# Substitutions in a minibinder against a Luteolibacter YciI family protein

The target is a YciI family protein from Luteolibacter.

Target sequence: MQFVLLIIHADPARWNSLTTDQRNEVHEACGVWHQELVDKGVAVHAVGLQAPDTTTVVRQKSGSVIVTDGPFSESKEVIGGFEIIDCASKEEAIAIAGRFPALDAGAVIEVRPTVTGPCKD

Starting binder sequence: SAKEIAEYLKGLSSGDMEKILKELIKEDPKLAKEVMDYLQEDPEIASQYFFMFTVLFWLLRKQ

Predicted starting complex, target first:
């Protein structure tokens, strides 16, 4: 069963309250968490996104394609990346997400099954 | 100095910063870590560039 773990920076104030050493520890732990998923054959694909300053928005308005720089929303909640995982159940996907080290540091994970796998909620 | 390099990189896009830091990690991992530490003192960089730093720190550890 395949799931997307959408990783969201929901609380930047919490993240910024940490020291640089504490942030570095979270970064290392997240790397370990990801490597464990790779080693178990659970990680299908993972992408870390660049900061929102690199975003381009493409939309259509009145029959014209409109291209603008910057994020679509002014929200402080930023999509930082995603992981696609292949595991036995949604319960396992939730357990994997629950071990993501940055949850204690202001991150949130949205766990969503894909339409392309033998996945059932 | 690490501080001077960090201030230079802050004037670039996050993509250009990432490219330069990846090369610096290969050439001088101690300096790269010092630069990354100075960059994270900026709250906007520390929060908005989270995954960039996760990848870079993991690469640094492999050095």
């Amino acid at each position: 069963m395949q799931f997307v773990l959408l990783i969201i920076h929901a609380d930047p104030a919490r993240w910024n309250s940490l020291t640089t050493d504490q942030r570095n520890e979270v970064h290392e732990a997240c790397g370990v968490w990801h490597q464990e998923l790779v080693d178990k054959g659970v990680a299908v694909h993972a992408v870390g996104l660049q900061a929102p300053d690199t975003t381009t928005v493409v939309r259509q308005k009145s029959g014209s394609v409109i291209v603008t720089d910057g994020p679509f929303s002014e929200s402080k909640e930023v999509i930082g990346g995603f992981e696609i995982i292949d595991c036995a159940s949604k319960e396992e996907a939730i357990a994997i997400a629950g071990r993501f080290p940055a949850l204690d540091a202001g991150a949130v994970i949205e766990v969503r099954p894909t339409v392309t796998g033998p996945c059932k909620d | 100095s690490a501080k001077e390099i960090a201030e230079y990189l802050k004037g670039l896009s996050s993509g250009d910063m990432e490219k330069i830091l990846k090369e610096l990690i290969k050439e001088d991992p101690k300096l790269a870590k010092e630069v990354m530490d100075y960059l994270q003192e900026d709250p906007e960089i520390a929060s908005q560039y989270f995954f960039m730093f996760t990848v870079l720190f993991w690469l640094l550890r492999k050095q």

All structures here are computer models, and every effect on binding is predicted from those models rather than measured.

## Binder helix 4 and the surface around target H27

Step 1 substitutes F to H at position 57, which is predicted to be tolerated. Phenylalanine lies against target N24 and H27, and histidine keeps both contacts while adding a hydrogen bond to N24. The new bond may simply offset the loss of hydrophobic surface. The starting design remains the parent.

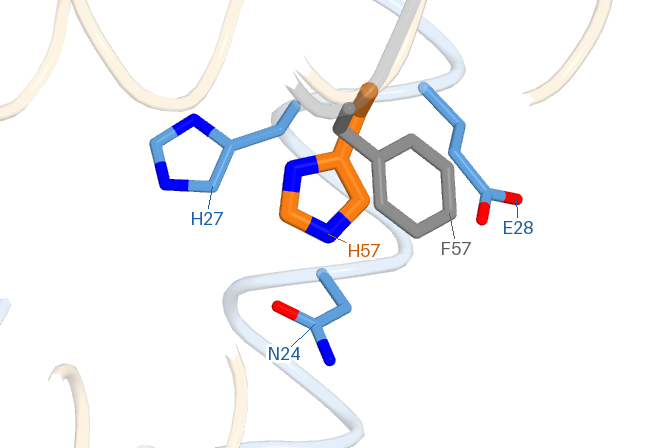
F to H at position 57 beside target N24, H27 and E28, with the old side chain gray, the new one orange and target residues blue. Dashes in these pictures mark polar contacts in a single prediction; the text counts only contacts that most of the models share.

Step 2 combines S to P at position 13, A to Y at position 46 and F to D at position 51, and it underperforms in silico. In the parent, loop residue S13 only grazes target D53, A46 meets target W15 and R23, and F51 rests on target I7, G48, G80 and G81. The variant cannot be placed reliably. A carboxylate on that nonpolar patch is a likely liability, though the proline or the bulky tyrosine could also contribute. None is kept.

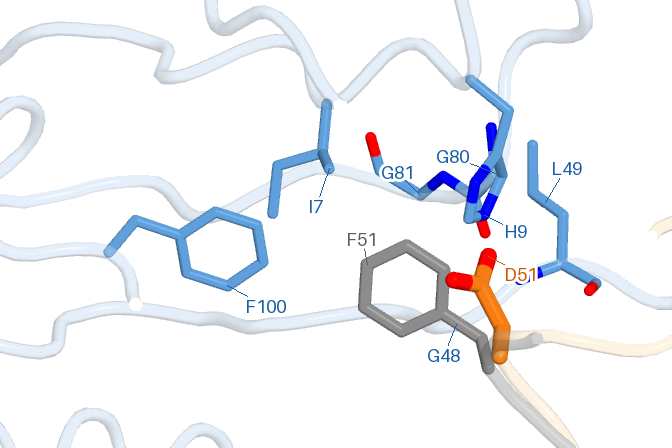
F to D at position 51, with the variant laid onto the parent's pose near target I7, G48, G80 and G81.

In step 3, T to R at position 54 is predicted to be damaging. Threonine hydrogen-bonds to target H27, whereas the arginine variant has no dependable binding geometry. That leaves no new contacts to explain the result, and the parent stays as it is.

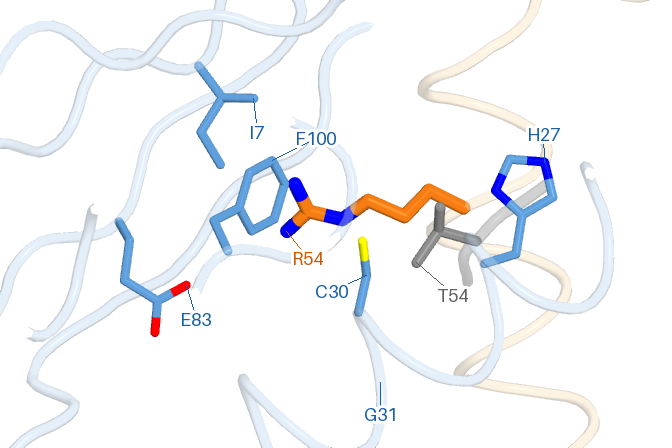
T to R at position 54 near target H27, C30, G31 and E83.

Step 4, F to L at position 53, performs on a par with the parent in silico. Either side chain leans on target H27, and binder Q40 picks up a hydrogen bond to target R23 in the variant. An aromatic ring seems unnecessary for this modest contact, but with no predicted gain, F53 stays.

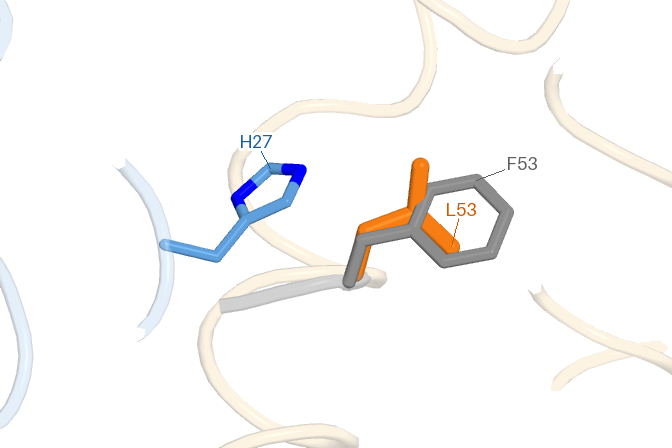
F to L at position 53 next to target H27.

Step 5 pairs F to G at position 50 with F to N at position 51, and the pair underperforms in silico. F50 reaches target H9, W15, V26, H27 and A102, while F51 covers I7 and the strand glycines, whose lack of side chains leaves room for a ring. Without the two phenylalanines, the model finds no convincing placement. Lost hydrophobic burial is the natural inference, although the shares of the two sites cannot be separated. Both substitutions are dropped.

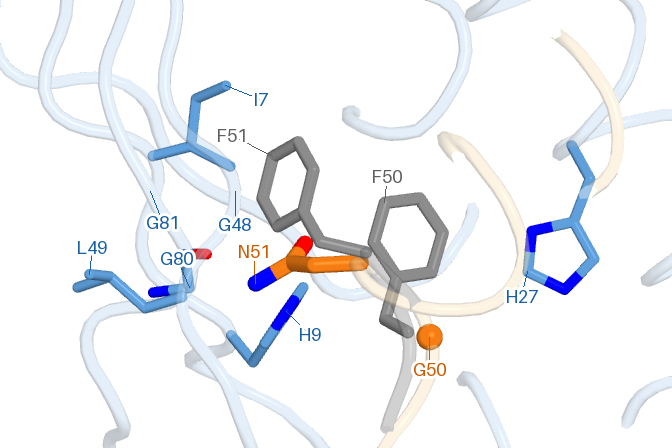
F to G at position 50 and F to N at position 51 among target I7, H9, H27, G48, G80 and G81.

## Binder helices 2 and 3 and the start of helix 4

Step 6 makes S to A at position 14 and E to Q at position 18, both in helix 2, and is predicted to be neutral. S14 hydrogen-bonds to target D53 and the backbone of target A51, and E18 to target Q50. Afterwards, A14 merely touches Q50, Q18 has no lasting partner, and a few helix 4 contacts shift. These peripheral bonds appear to be worth little, perhaps because water can replace them. The parent is unchanged.

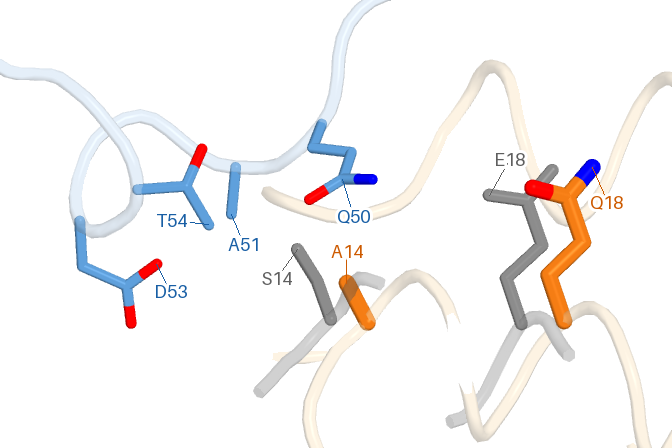
S to A at position 14 and E to Q at position 18 near target Q50, A51 and D53.

In step 7, D to N at position 37 makes no appreciable difference in silico. Both forms of this helix 3 residue contact target T20 and hydrogen-bond to N24, though binder F50 slips away from target V26 in the variant. The partner is a neutral amide, so the charge probably matters little. D37 is retained.

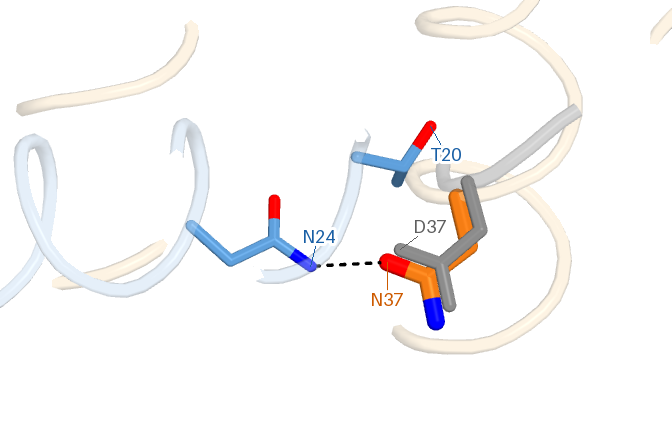
D to N at position 37 beside target T20 and N24.

Step 8 brings together P to D at position 43, A to S at position 46 and S to Q at position 47, and the combination outperforms the parent in silico. D43 keeps the proline's contact with target N16 and adds a salt bridge to R23. Alanine 46 could bond to target W15 only through backbone, whereas serine brings a hydroxyl and hydrogen-bonds to both W15 and R23. Q47 extends beyond target P12, the serine's partner, to H9 and W15.

Polar groups plausibly suit this partly polar patch, and aspartate also sits well at the start of a helix, but no single substitution can take the credit. The variant becomes the parent despite some losses elsewhere, including the salt bridge from binder R61 to target E28.

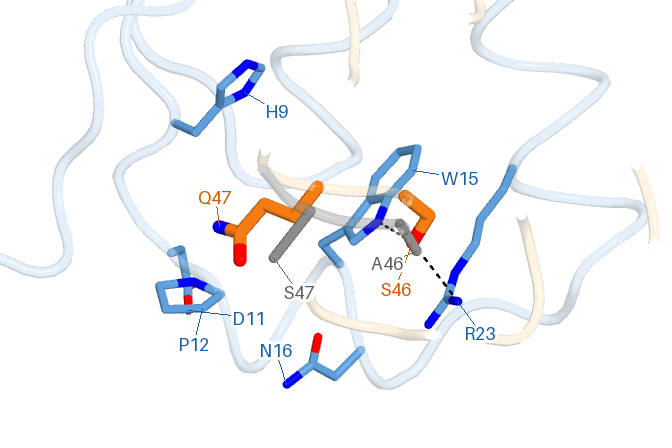
A to S at position 46 and S to Q at position 47 near target H9, P12, W15 and R23.

Step 9 tries D to N at position 37 on this new parent, and it is predicted to be tolerated. The hydrogen bond to target N24 survives, again suggesting that either an acid or an amide can supply it. The substitution is not taken forward.

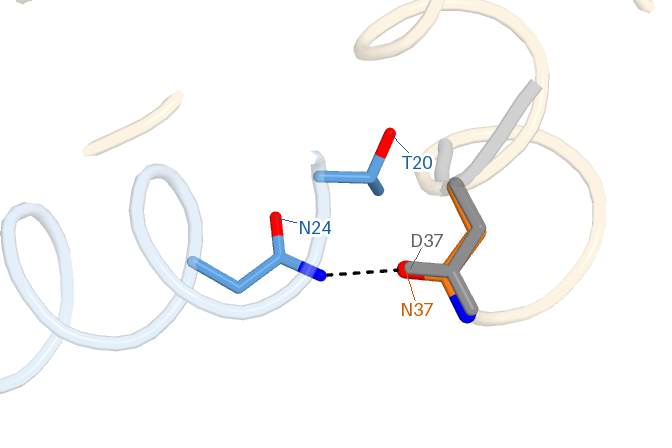
D to N at position 37 with target T20 and N24.

## The middle of binder helix 4

Step 10 returns to T to R at position 54, and here it is predicted to be advantageous. Arginine gives up the threonine's hydrogen bond to target H27, runs along H27, C30 and H34, and forms a salt bridge with E83 on a target strand. Its length presumably lets it bury its aliphatic stem while delivering a charge to the acid. Nearby, binder S46 gains a backbone hydrogen bond to H27, F50 trades target V26 for F100, and F51 reaches V47.

The same substitution was unfavorable in step 3, and the two parents differ only at positions 43, 46 and 47. Those residues may seat the helix in a way that accommodates arginine, though that is an inference. R54 is carried forward.

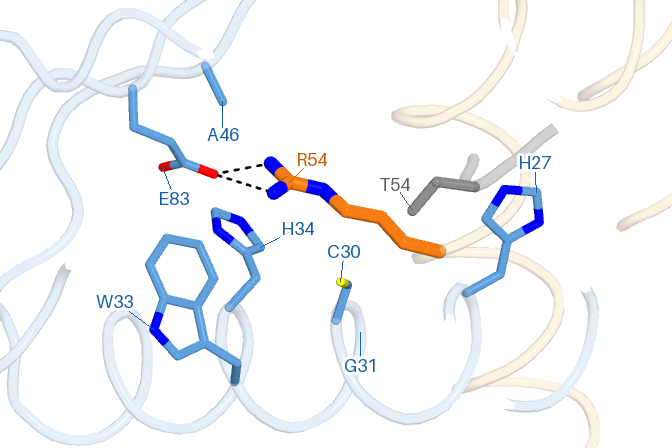
T to R at position 54 alongside target H27, C30, H34 and E83.

With F to Y at position 50, step 11 underperforms by a wide margin in silico. F50 is surrounded by target H9, W15, H27, C30, F100 and A102, and the tyrosine variant yields no trustworthy complex. Only a hydroxyl has been added, so the pocket probably lacks either the space or a hydrogen-bond partner for it. Phenylalanine stays.

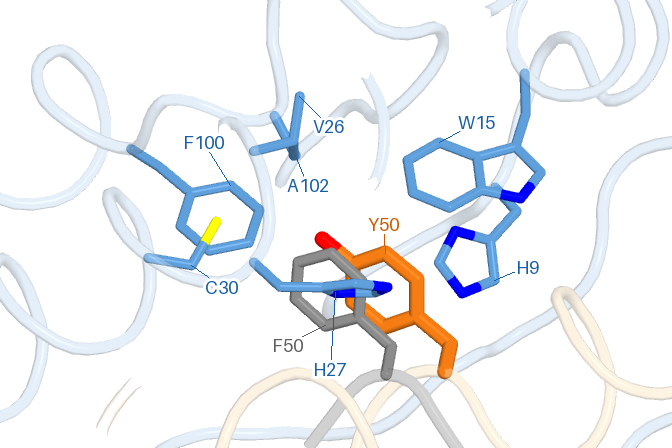
F to Y at position 50 among target H9, W15, H27, C30, F100 and A102.

Step 12, Q to Y at position 48, outperforms the parent in silico. Glutamine touches only target A51, while tyrosine spreads across H9, A51, P52 and V78, and binder R54 loses its contact with H27. Aromatic rings pair well with proline and small aliphatic groups, so tyrosine likely covers nonpolar surface that glutamine left unused. This variant is the new parent.

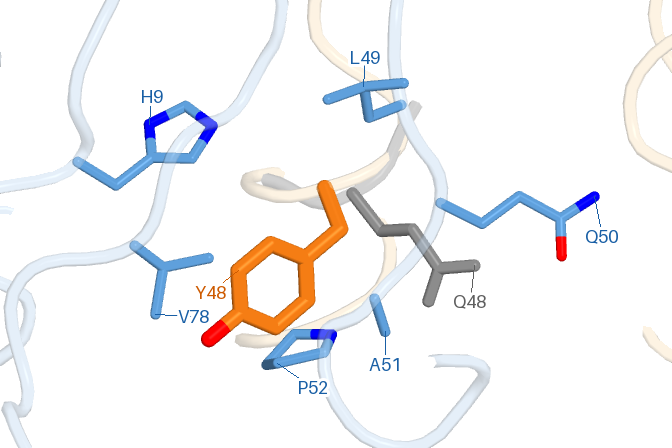
Q to Y at position 48 near target H9, A51, P52 and V78.

## The C-terminal turns and the flanks of the interface

Step 13 substitutes R to M at position 54 and R to M at position 61, and is predicted to be severely damaging. In this parent, R54 lies along target C30, G31 and H34 and pairs with E83, while R61 contacts target V32 and once more pairs with E28. Methionine offers a long nonpolar chain but neither salt bridge, and the binder's position becomes uncertain. Lost charge pairing is a reasonable explanation, though this step cannot say which site matters. Both arginines stay.

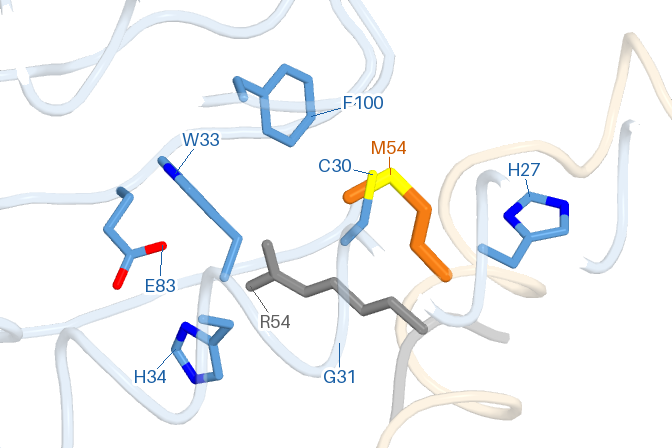
R to M at position 54 near target C30, G31, H34 and E83.

Step 14 revisits F to H at position 57, which now underperforms heavily in silico. Histidine preserves the phenylalanine's contacts with target N24, H27 and E28 and adds a hydrogen bond to N24. Elsewhere, binder S46 loses its backbone bond to H27, Y48 leaves H9 and F51 leaves F82, while Q40, S46 and Q47 make new contacts. The local contacts do not explain so large a drop. Since the substitution was neutral in step 1, it may be disturbing the way this particular parent sits. F57 is kept.

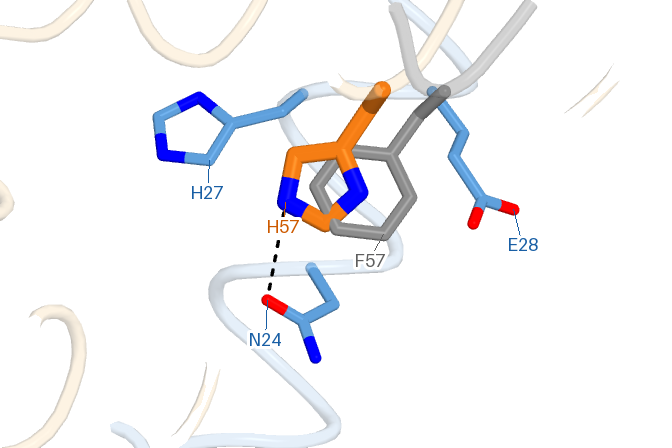
F to H at position 57 with target N24, H27 and E28.

Step 15 combines D to E at position 37, S to E at position 46 and F to L at position 50, and the set is predicted to be very damaging. In the parent, D37 bonds to target N24, S46 fits against W15 and bonds to it and H27, and F50 occupies its pocket. No reliable arrangement emerges for the variant. Glutamate may crowd the serine's site and leucine may underfill the pocket, but neither is tested alone. All three are discarded.

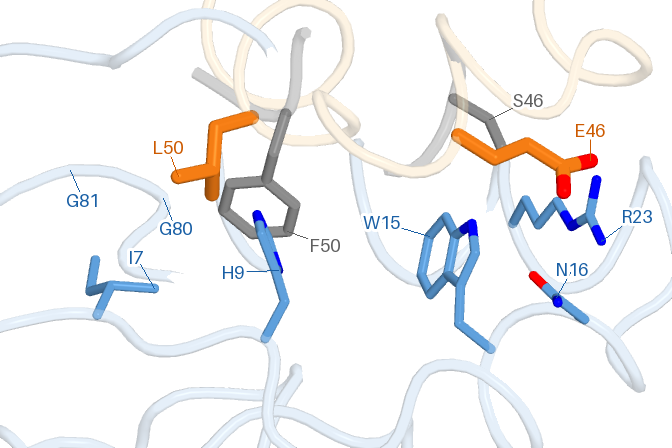
F to L at position 50 and S to E at position 46, with the variant laid onto the parent's pose near target H9, W15, N16 and R23.

In step 16, W to Y at position 58 together with R to A at position 61 is predicted to be advantageous. Tyrosine covers the same target residues as tryptophan, G31, V32 and Q35. Alanine still touches target E28 but gives up the salt bridge and the contact with V32. The contacts do not account for the gain, although smaller side chains might let the helix end settle more comfortably. The E28 salt bridge is dispensable here, which points to R54 as the likelier loss in step 13. Both substitutions enter the parent.

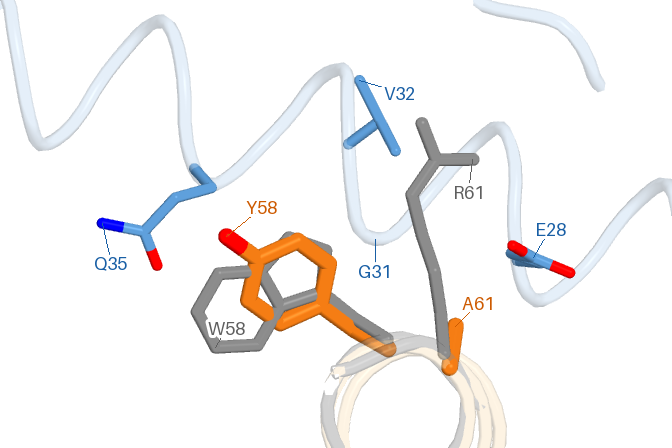
W to Y at position 58 and R to A at position 61 beside target E28, G31, V32 and Q35.

Step 17 makes S to D at position 14, Q to L at position 40 and F to Y at position 53, and it underperforms badly in silico. In the parent, S14 hardly reaches target Q50, Q40 hydrogen-bonds to H27 and through backbone to R23, and F53 adjoins H27. The variant has no well-defined binding mode. Leucine cannot make glutamine's side-chain bond, which is one plausible cause. Earlier tolerance of alanine at 14 and leucine at 53 does not clear an added charge or hydroxyl at those sites. The parent stands.

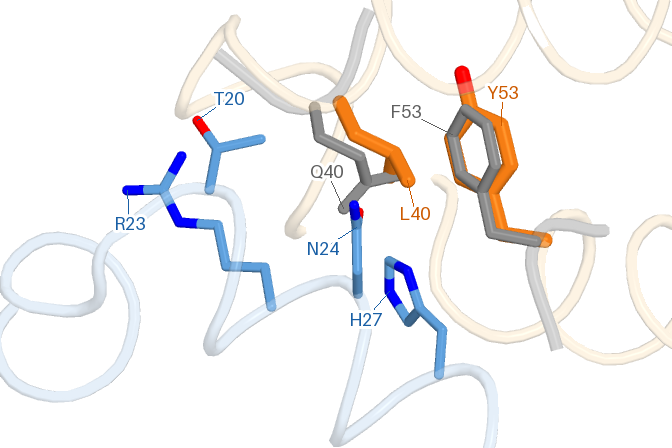
Q to L at position 40 and F to Y at position 53 near target R23, N24 and H27.

## The interface as a whole

The best design comes from step 16 and carries D43, S46, Q47, Y48, R54, Y58 and A61 in place of the starting residues. It far outperforms the starting design in silico, and its interface is modelled with confidence.

Final binder sequence: SAKEIAEYLKGLSSGDMEKILKELIKEDPKLAKEVMDYLQEDDEISQYYFFMFRVLFYLLAKQ

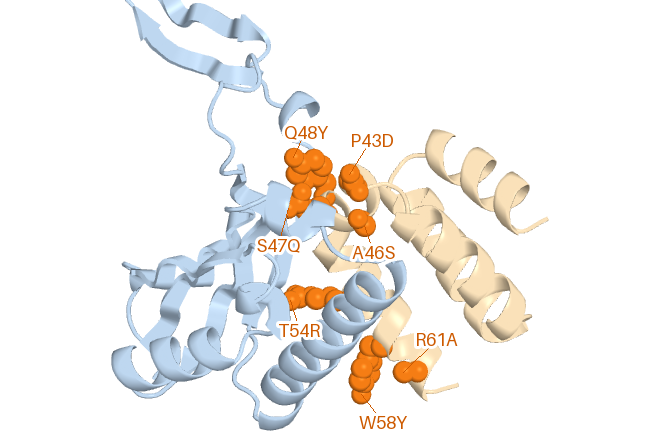
The final complex, with the target pale blue, the binder pale orange and side chains that differ from the start shown as orange spheres.

The predictions favor a binder whose helix 4 carries the interface around an aromatic center. F50 fits the pocket lined by target H9, H27, C30, F100 and A102, F51 covers I7 and the glycine-rich strands, and Y48 extends the coverage to P52 and V78. Toward the C terminus, they favor phenylalanine at 57 and tyrosine at 58 combined with alanine at 61.

Around that center, the models prefer well-placed polar groups: an acid at 43 for target R23, a small hydroxyl at 46 and glutamine at 47 for the surface around W15 and H9, and, with those three in place, arginine at 54 for E83. Q40 is worth keeping for its bond to target H27. Position 37 accepts an acid or an amide, and in the starting design leucine serves at 53 and the helix 2 hydrogen bonds are expendable.

The clearest things to avoid are a hydroxyl on the ring at 50 and, in the developed interface, histidine at 57. Smaller residues at 50, polar ones at 51, large ones at 46 and methionine at 54 are also suspect, though each appears only alongside other substitutions. Positions 54 and 57 show that a predicted preference can depend on the rest of the binder, so a substitution is worth retesting when the parent changes.